# Side chain by side chain: a nanobody for a prohead protease

The target is a protein annotated as a prohead protease. Its site combines a helix and adjoining loop near the start of the chain with loop, strand and helix residues further along.

Target sequence: MTIQSLILSKLRELPVPVAFETHFEKENMYVVFFINDERPLFCADDEEQLTKYFIQVDIWSKGDYTEIEKQVKQKMRELGAIRTSAFGLYAPDIQMYQKVLRFVMSMPA

The binder is a 115-residue nanobody, with three variable loops (CDR1, CDR2 and CDR3) on a supporting framework.

Starting sequence: QLQLVESGGGLVQAGGSMRLSCAASRNIDKYSTGWHRQAPGKQRELVAKIFSGRTYYADSVKGRFTISRDNTKNTVYLQMNSLKVEDTAVYYCAAFSFRSFKYYWGQGTQVTVSS

Structure prediction before any mutation:
């Protein structure tokens, strides 16, 4: 089971469309996530035993994203991820808000 | 404000079936709709949802529960088969608006599965 499939399965519990790495067109609100980086967290006998994943979850919305932000934070917490940052931007070219949430999560290699 | 009214709950024997209905006060075409449940002492959890012809089910109910929607009646249904005692909870109808970006909730209906 991949880190991608684990996150996708959990985030599909949200009421909005969710995708890995790709964006939606013609949606008023959706979620996209990325695995920004992965690093060996623990190695034994020159073999990686634990991997640390750096995850970004973007909420794209034409309006208020507060309820979905709460849900994303809860869903990621249920996976054992720890939120490391959050910030908001506005993309005038497409007239949408982008809320960026970043998390770290460890899994057996 | 969208109003949701659940019906169809009650007492049922384990292994039995029950159908919940959720009547919406207005057209729900632009809503992601679904059913959540809350057992005593637990957090409310998603059971099933339906939006744009796509469905999602929690792992604990896959193969036993079916969500459907009748657009002409603005009604969402949850057909529950092979009920287990663990399915005992208050079931809430929910709708998420892509216009107001808010959830709307029904009052809940009790489902009790006895052994």
């Amino acid at each position: 089971m991949t880190i991608q499939s684990l996150i996708l399965s959990k985030l599909r519990e949200l009421p909005v469309p969710v995708a890995f790495e790709t964006h939606f067109e013609k949606e008023n609100m959706y979620v996209v996530f990325f695995i920004n980086d992965e690093r060996p967290l623990f190695c034994a006998d020159d073999e990686e035993q634990l991997t640390k994943y750096f995850i970004q979850v973007d909420i794209w919305s034409k309006g208020d994203y507060t309820e979905i932000e709460k849900q994303v934070k809860q869903k990621m917490r249920e996976l054992g991820a720890i939120r490391t940052s959050a910030f908001g931007l506005y993309a005038p070219d497409i007239q949408m808000y982008q809320k960026v949430l970043r998390f770290v999560m460890s899994m057996p290699a | 404000q969208l109003q949701l009214v659940e019906s169809g709950g009650g007492l049922v024997q384990a292994g039995g079936s029950m159908r919940l209905s959720c009547a919406a006060s207005r057209n729900i075409d632009k809503y992601s709709t679904g059913w959540h449940r809350q057992a005593p002492g637990k957090q409310r959890e998603l059971v099933a949802k339906i939006f744009s012809g796509r469905t999602y089910y929690a792992d604990s109910v896959k193969g036993r529960f079916t969500i459907s929607r009748d657009n002409t009646k603005n009604t969402v249904y949850l057909q529950m088969n092979s009920l287990k005692v663990e399915d005992t909870a208050v079931y809430y109808c929910a709708a998420f608006s892509f216009r107001s970006f808010k959830y709307y909730w029904g009052q809940g209906t009790q489902v009790t599965v006895s052994s």

Numbering runs sequentially along each chain and follows no antibody scheme. On the target, the site includes R12 to P17, E27 to M29, S61 to D64, and a helical face bearing E67, I68 and Q71.

All structures and outcomes here are computed rather than measured, so real binding may differ. Each candidate makes replacements in the binder and is compared with the reference, meaning the best design so far.

1. Q: Neither F51 in CDR2 nor R99 in CDR3 has a steady contact with the target. How does F51L+R99K rate as a modification? A: Beneficial, the model suggests, and it becomes the reference. L51 now rests against target P17, while K99 finds no lasting partner. Leucine may fit beside the proline more easily than phenylalanine, though the two replacements are not tested separately.

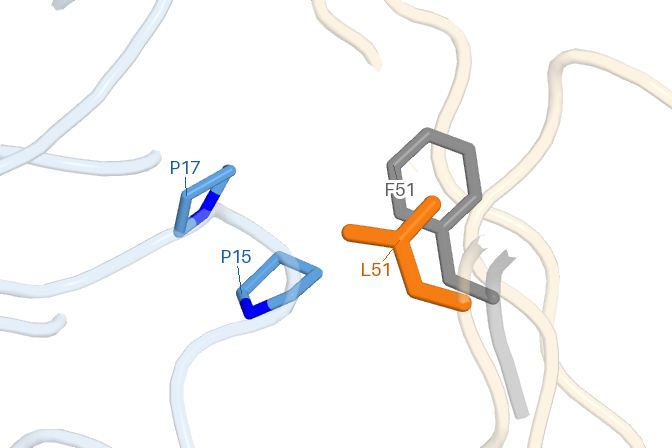
F51L beside target P15 and P17, with the old side chain in gray, the new one in orange and target residues in blue. Throughout, dashed lines are the polar contacts of just the one model drawn; a bond that most other predictions lack is treated as absent in the text.

2. Q: In CDR3, F98 lies against target V16, P17 and M29 and makes a backbone hydrogen bond to N28, while binder Y103 touches target P15 and E67. If the reference acquires F98H+Y103I, which way does binding move? A: Sharply downward, by prediction. The model cannot place this candidate reliably. Histidine is smaller and more polar than phenylalanine and may suit that greasy patch poorly, but Y103I could contribute too.

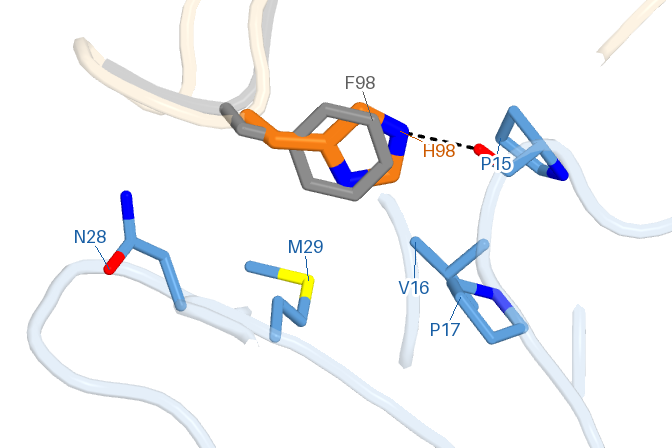
F98H with target P15, V16, P17, N28 and M29.

3. Q: F96 in CDR3 sits among target P15, V16, M29 and I68, sharing V16 and M29 with the binder's F98. Does F96Y+F98Y compromise recognition? A: Yes, predicted recognition suffers badly, and no trustworthy complex emerges. Each ring gains only a hydroxyl, but burying a polar group among hydrocarbon side chains is costly, which may be the trouble here.

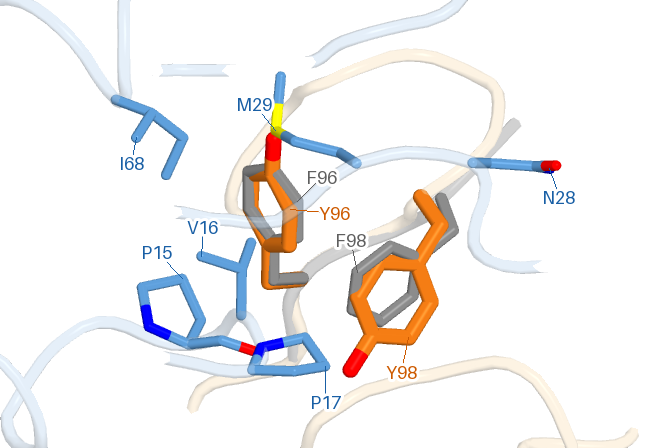
F96Y+F98Y laid onto the reference pose, near target P15, V16, P17, M29 and I68.

4. Q: K49 in CDR2 hydrogen-bonds to the backbone of target R12 and L14, and F101 in CDR3 nestles against target N28, M29 and K62 to D64. Does K49E+F101S retain, exceed or fall short of the reference's binding? A: It is predicted to fall far short, with its placement uncertain. Glutamate cannot donate lysine's hydrogen bonds, and serine cannot fill the space of a ring. Either loss might be enough.

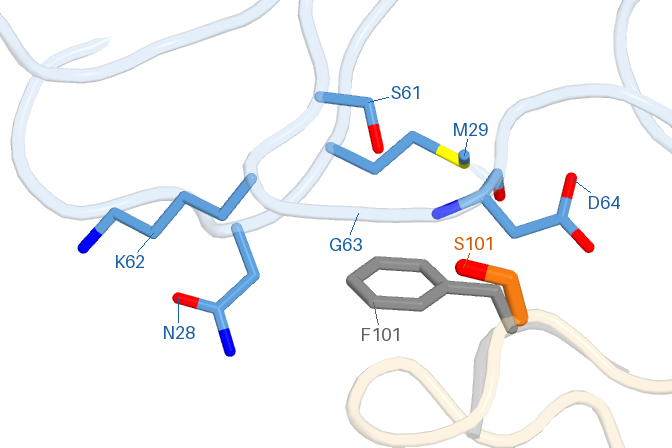
F101S laid onto the reference pose, beside target N28, M29 and S61 to D64.

5. Q: Y56 in CDR2 leans on target R12 and E13, and binder F98 covers target V16, P17 and M29. With a budget only for improvements, does Y56R+F98S qualify? A: It doesn't; computed binding drops steeply. There is no dependable structure to inspect. Serine probably leaves the hydrophobic patch uncovered, and arginine would bring a positive charge close to target R12.

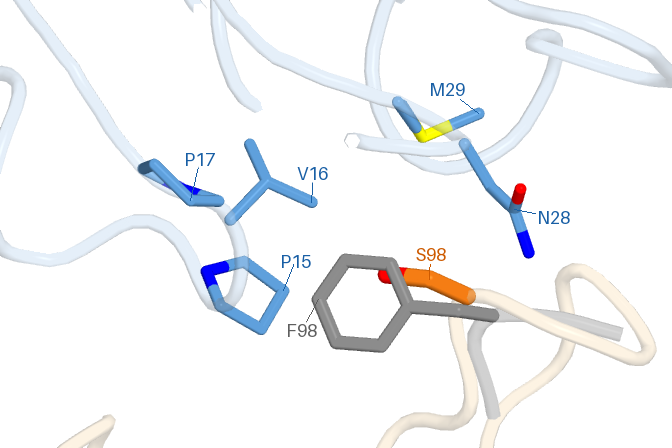
F98S with target V16, P17, N28 and M29.

6. Q: In CDR2, L51 touches target P17, and Y56 meets target R12 and E13. What does L51V+Y56S mean for target engagement? A: Much weaker engagement is expected. The model settles on no clear arrangement. Both side chains become shorter, so CDR2 may no longer reach those target residues.

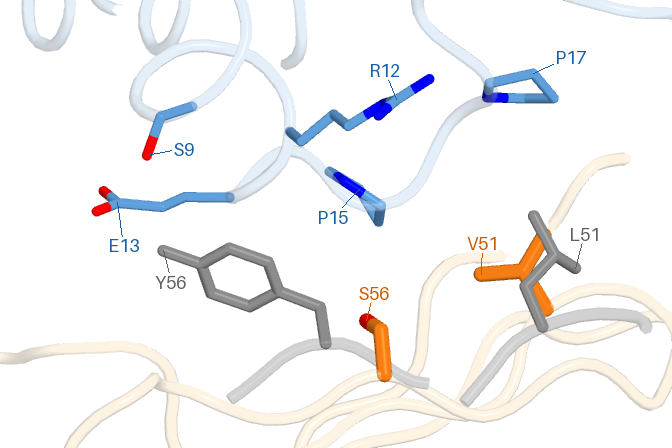
L51V+Y56S near target R12, E13, P15 and P17.

7. Q: In CDR3, S97 has no steady target partner, whereas F101 contacts target N28, M29 and K62 to D64. How does S97D+F101L rate? A: Very harmful, according to the prediction, which leaves the binder's position unresolved. Leucine is hydrophobic but lacks a flat face to lay against the target loop. The new aspartate could also disturb CDR3.

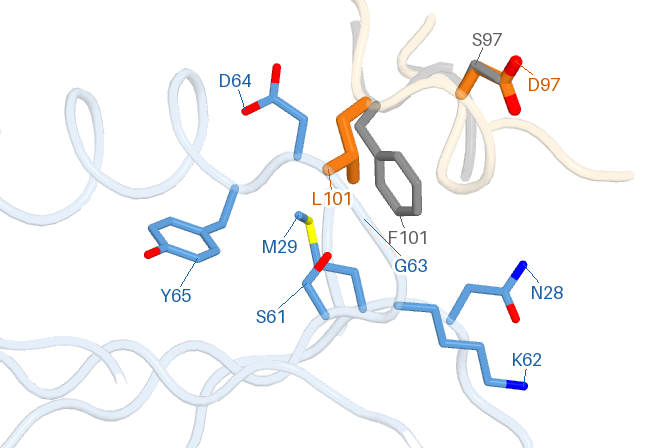
S97D+F101L laid onto the reference pose, with target N28, M29 and S61 to Y65.

8. Q: Y103 in CDR3 touches target P15 and E67. Suppose the reference acquires Y103F: where does binding go? A: Upward, in the model, and this candidate becomes the reference. F103 keeps target P15, meets Q71 and makes a backbone hydrogen bond to E67. Only the hydroxyl is removed, so it appears dispensable, and losing it may let the residue settle better against the helix.

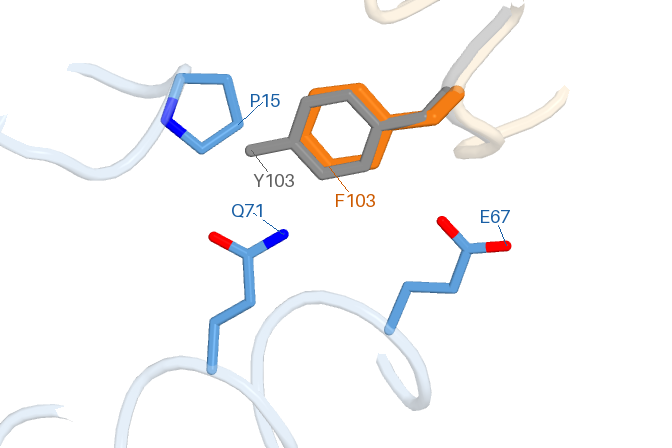
Y103F with target P15, E67 and Q71.

9. Q: Binder L51 still touches target P17, and binder F101 now lies against target M29 and K62 to D64. Does L51I+F101Y compromise recognition? A: Yes, modelled recognition is severely compromised, with no convincing fit. Both replacements look conservative, yet isoleucine branches closer to the backbone, and tyrosine adds a hydroxyl where there may be no room. Their effects cannot be separated.

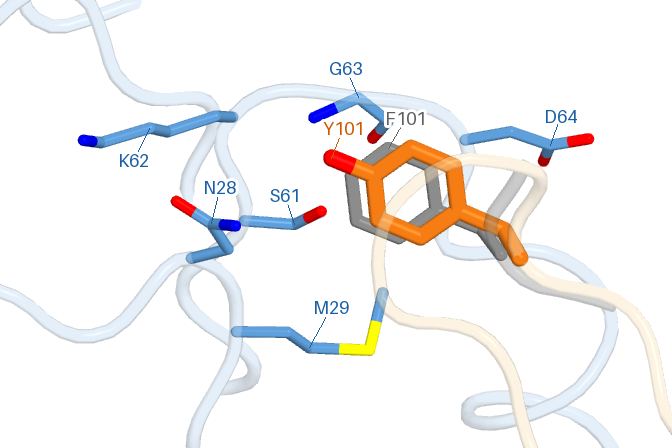
F101Y beside target N28, M29 and S61 to D64.

10. Q: Binder F96 contacts target P15, V16, M29 and I68, while binder F101 spans target M29 and K62 to D64. Does F96L+F101A match, beat or trail the reference? A: It trails far behind in predicted binding. The geometry of the complex is uncertain, but removing both rings presumably strips away much of CDR3's hydrophobic surface.

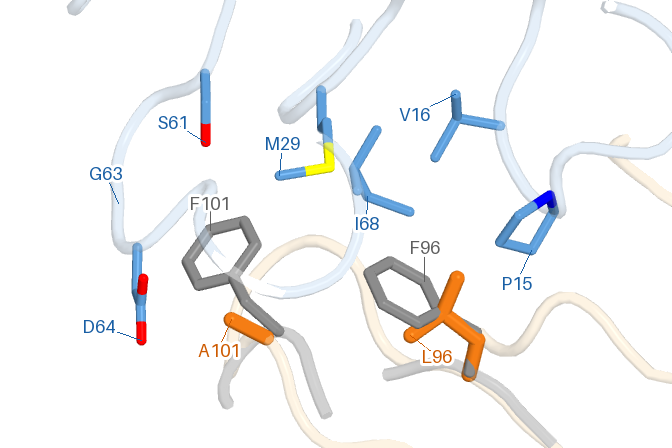
F96L+F101A laid onto the reference pose, near target P15, V16, M29, G63, D64 and I68.

11. Q: F101G alone removes the side chain that meets target M29 and K62 to D64. Does it earn a place on a shortlist of improvements? A: No, expected binding falls a long way, and the model cannot position the binder with confidence. This isolates position 101 as important. Lost packing is the likely cause, perhaps compounded by glycine's flexibility.

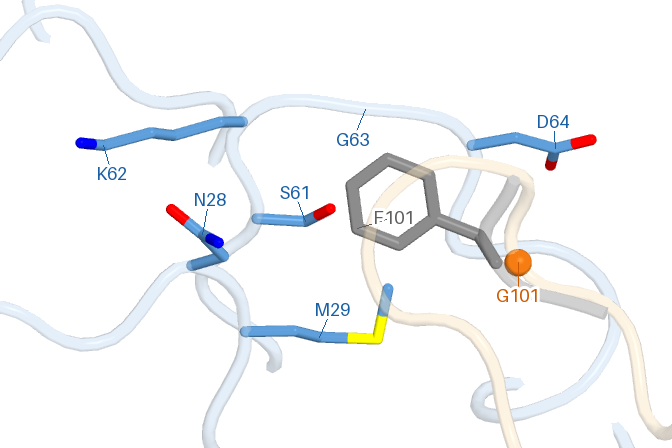
F101G with target N28, M29 and S61 to D64.

12. Q: Binder K49 hydrogen-bonds to the target backbone at R12 and L14 and also rests on L14. What is the consequence of K49M for engagement? A: Far weaker engagement is predicted, without a reliable binding mode. Methionine is similarly long and flexible but has no amino group. That points to lysine's charged tip, which suits the backbone carbonyls exposed at the end of a helix.

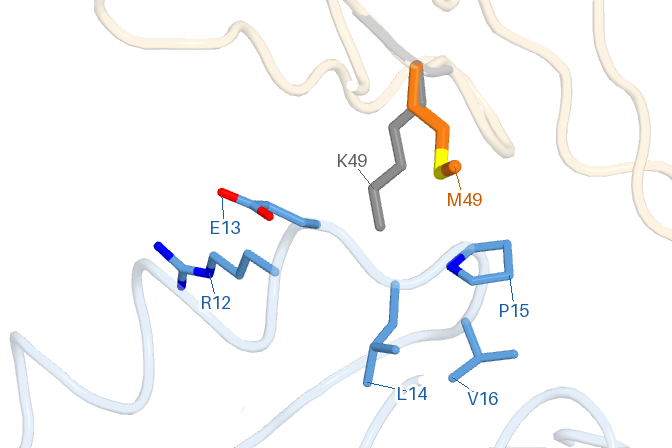
K49M laid onto the reference pose, beside target R12 to V16.

13. Q: S32 in CDR1 touches target P15 and hydrogen-bonds to its backbone. How should we rate S32R? A: Strongly harmful to computed binding. No well-defined complex results. Serine makes its bond at close range, and the much longer arginine probably cannot fit the same gap.

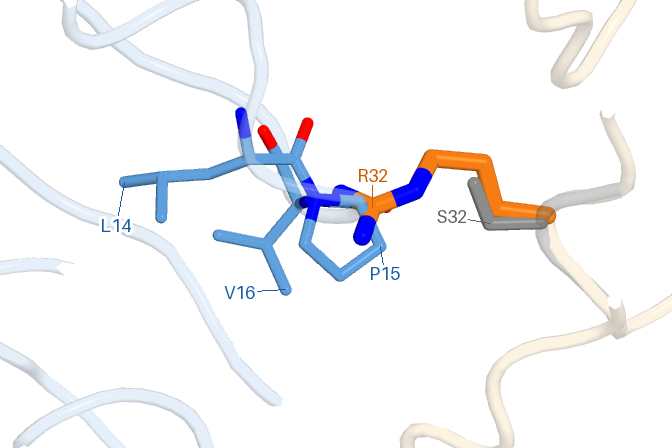
S32R laid onto the reference pose, beside target L14, P15 and V16.

14. Q: Binder K49 bonds to the backbone of target R12 and L14, and binder F103 contacts target P15, E67 and Q71. Which direction would binding take with K49Y+F103K? A: Steeply downward, the model predicts, and it offers no credible placement. Tyrosine is unlikely to reproduce lysine's bonds, while K103 would put a charge near the target's nonpolar P15. Either or both could be responsible.

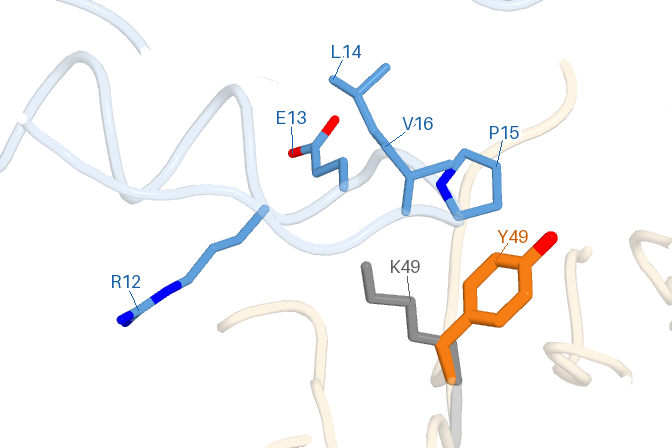
K49Y laid onto the reference pose, with target R12 to V16.

15. Q: D29 in CDR1 has no steady target contact, while binder F103 touches target P15 and Q71 and makes a backbone hydrogen bond to E67. Does D29S+F103L compromise recognition? A: No, predicted recognition improves, and both replacements enter the reference. L103 rests on target E67, binder S29 has no regular partner, and binder L51 gains target V16. The interface may shift a little, but the contacts do not clearly explain the gain or show which replacement supplies it.

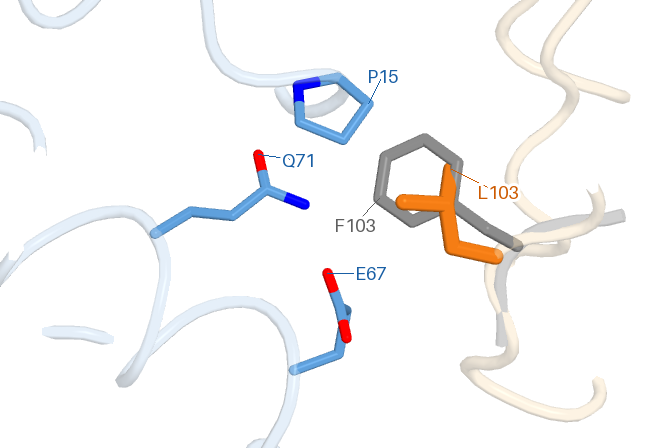
F103L with target P15, E67 and Q71.

16. Q: Binder F98 covers target V16, P17 and M29, with a backbone hydrogen bond to N28. Does F98Y alone retain, exceed or fall short of the reference's binding? A: It falls far short in the prediction, and its orientation on the target is unclear. Unlike candidate 3, this isolates a single hydroxyl. The patch seems too snug or too nonpolar to accept it.

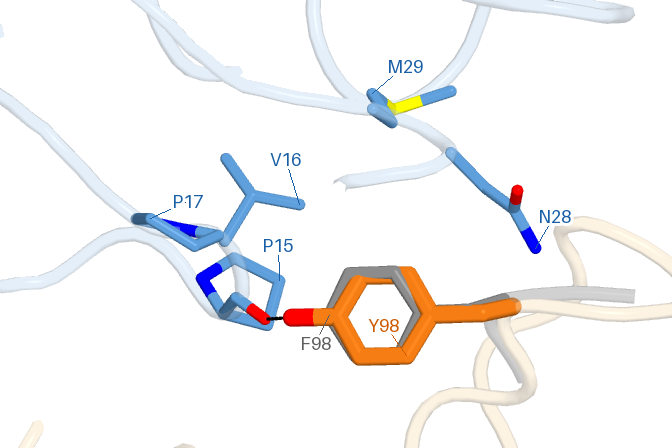
F98Y beside target P15, V16, P17, N28 and M29.

17. Q: In CDR2, K49 bonds to the backbone of target R12 and L14, and Y56 now leans only on target R12. If only stronger binders make the budget, does K49L+Y56H qualify? A: It doesn't; modelled binding goes down. L49 touches target P15 but loses the hydrogen bonds, a plausible cause, while H56 meets target R12 and E13. Why the drop is milder than with K49M is unclear, since position 56 and the reference also differ.

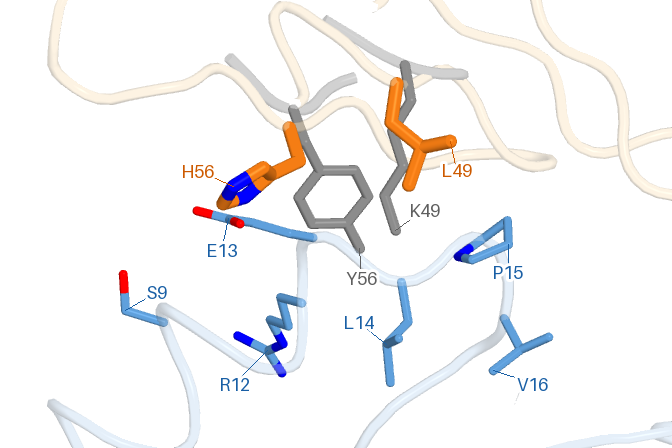
K49L+Y56H near target R12, E13, L14 and P15.

18. Q: Binder F101 lies against target N28, M29 and K62 to D64. What should F101A alone do to engagement? A: It is expected to weaken it greatly. A101 keeps only target D64, and binder F98 loses both its contact with target P17 and its backbone hydrogen bond to N28. The ring at 101 therefore seems to support its neighbour as well as making its own contacts.

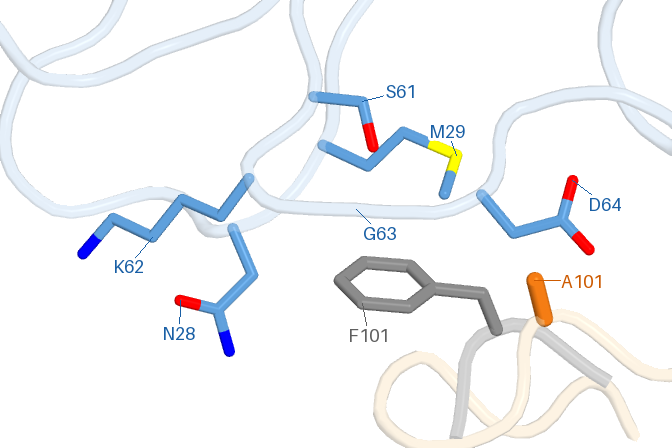
F101A with target N28, M29 and S61 to D64.

The best design overall is candidate 15, which carries D29S+F51L+R99K+Y103L relative to the start. Its predicted binding is far better than the starting design's, although the model is only moderately confident in the interface.

Final sequence: QLQLVESGGGLVQAGGSMRLSCAASRNISKYSTGWHRQAPGKQRELVAKILSGRTYYADSVKGRFTISRDNTKNTVYLQMNSLKVEDTAVYYCAAFSFKSFKLYWGQGTQVTVSS

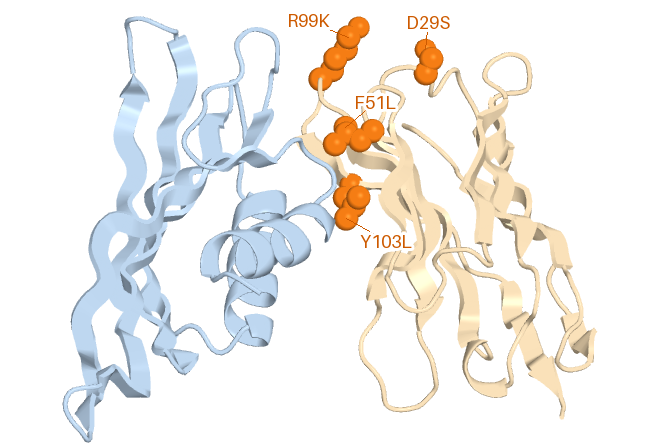
The whole final complex, with the target in pale blue, the binder in pale orange and side chains that differ from the start as orange spheres.

So what does this target want from a binder? The predictions favor phenylalanines at CDR3 positions 96, 98 and 101, gathered around target M29 and reaching P15 to P17, I68 and the K62 to D64 loop. Single replacements support F98 and F101 directly. The case for F96 rests on its contacts and on paired replacements.

Beside that hydrophobic core, the model favors hydrogen bonds to the target backbone, supplied by a small serine at binder position 32 and a lysine at 49. Leucine at 51, against target V16 and P17, and tyrosine at 56, against target R12, are the preferred choices, though neither position is varied alone. Framework L46 touches target E13 and is untested. Binder position 103 has more latitude: phenylalanine improves on tyrosine, and leucine serves well alongside D29S.

The predictions argue against shrinking F101, adding a hydroxyl or other polar character at 98, putting a bulky charged residue at 32, or removing the amino group of K49. They favor keeping those side chains intact and exploring at the edges of the interface.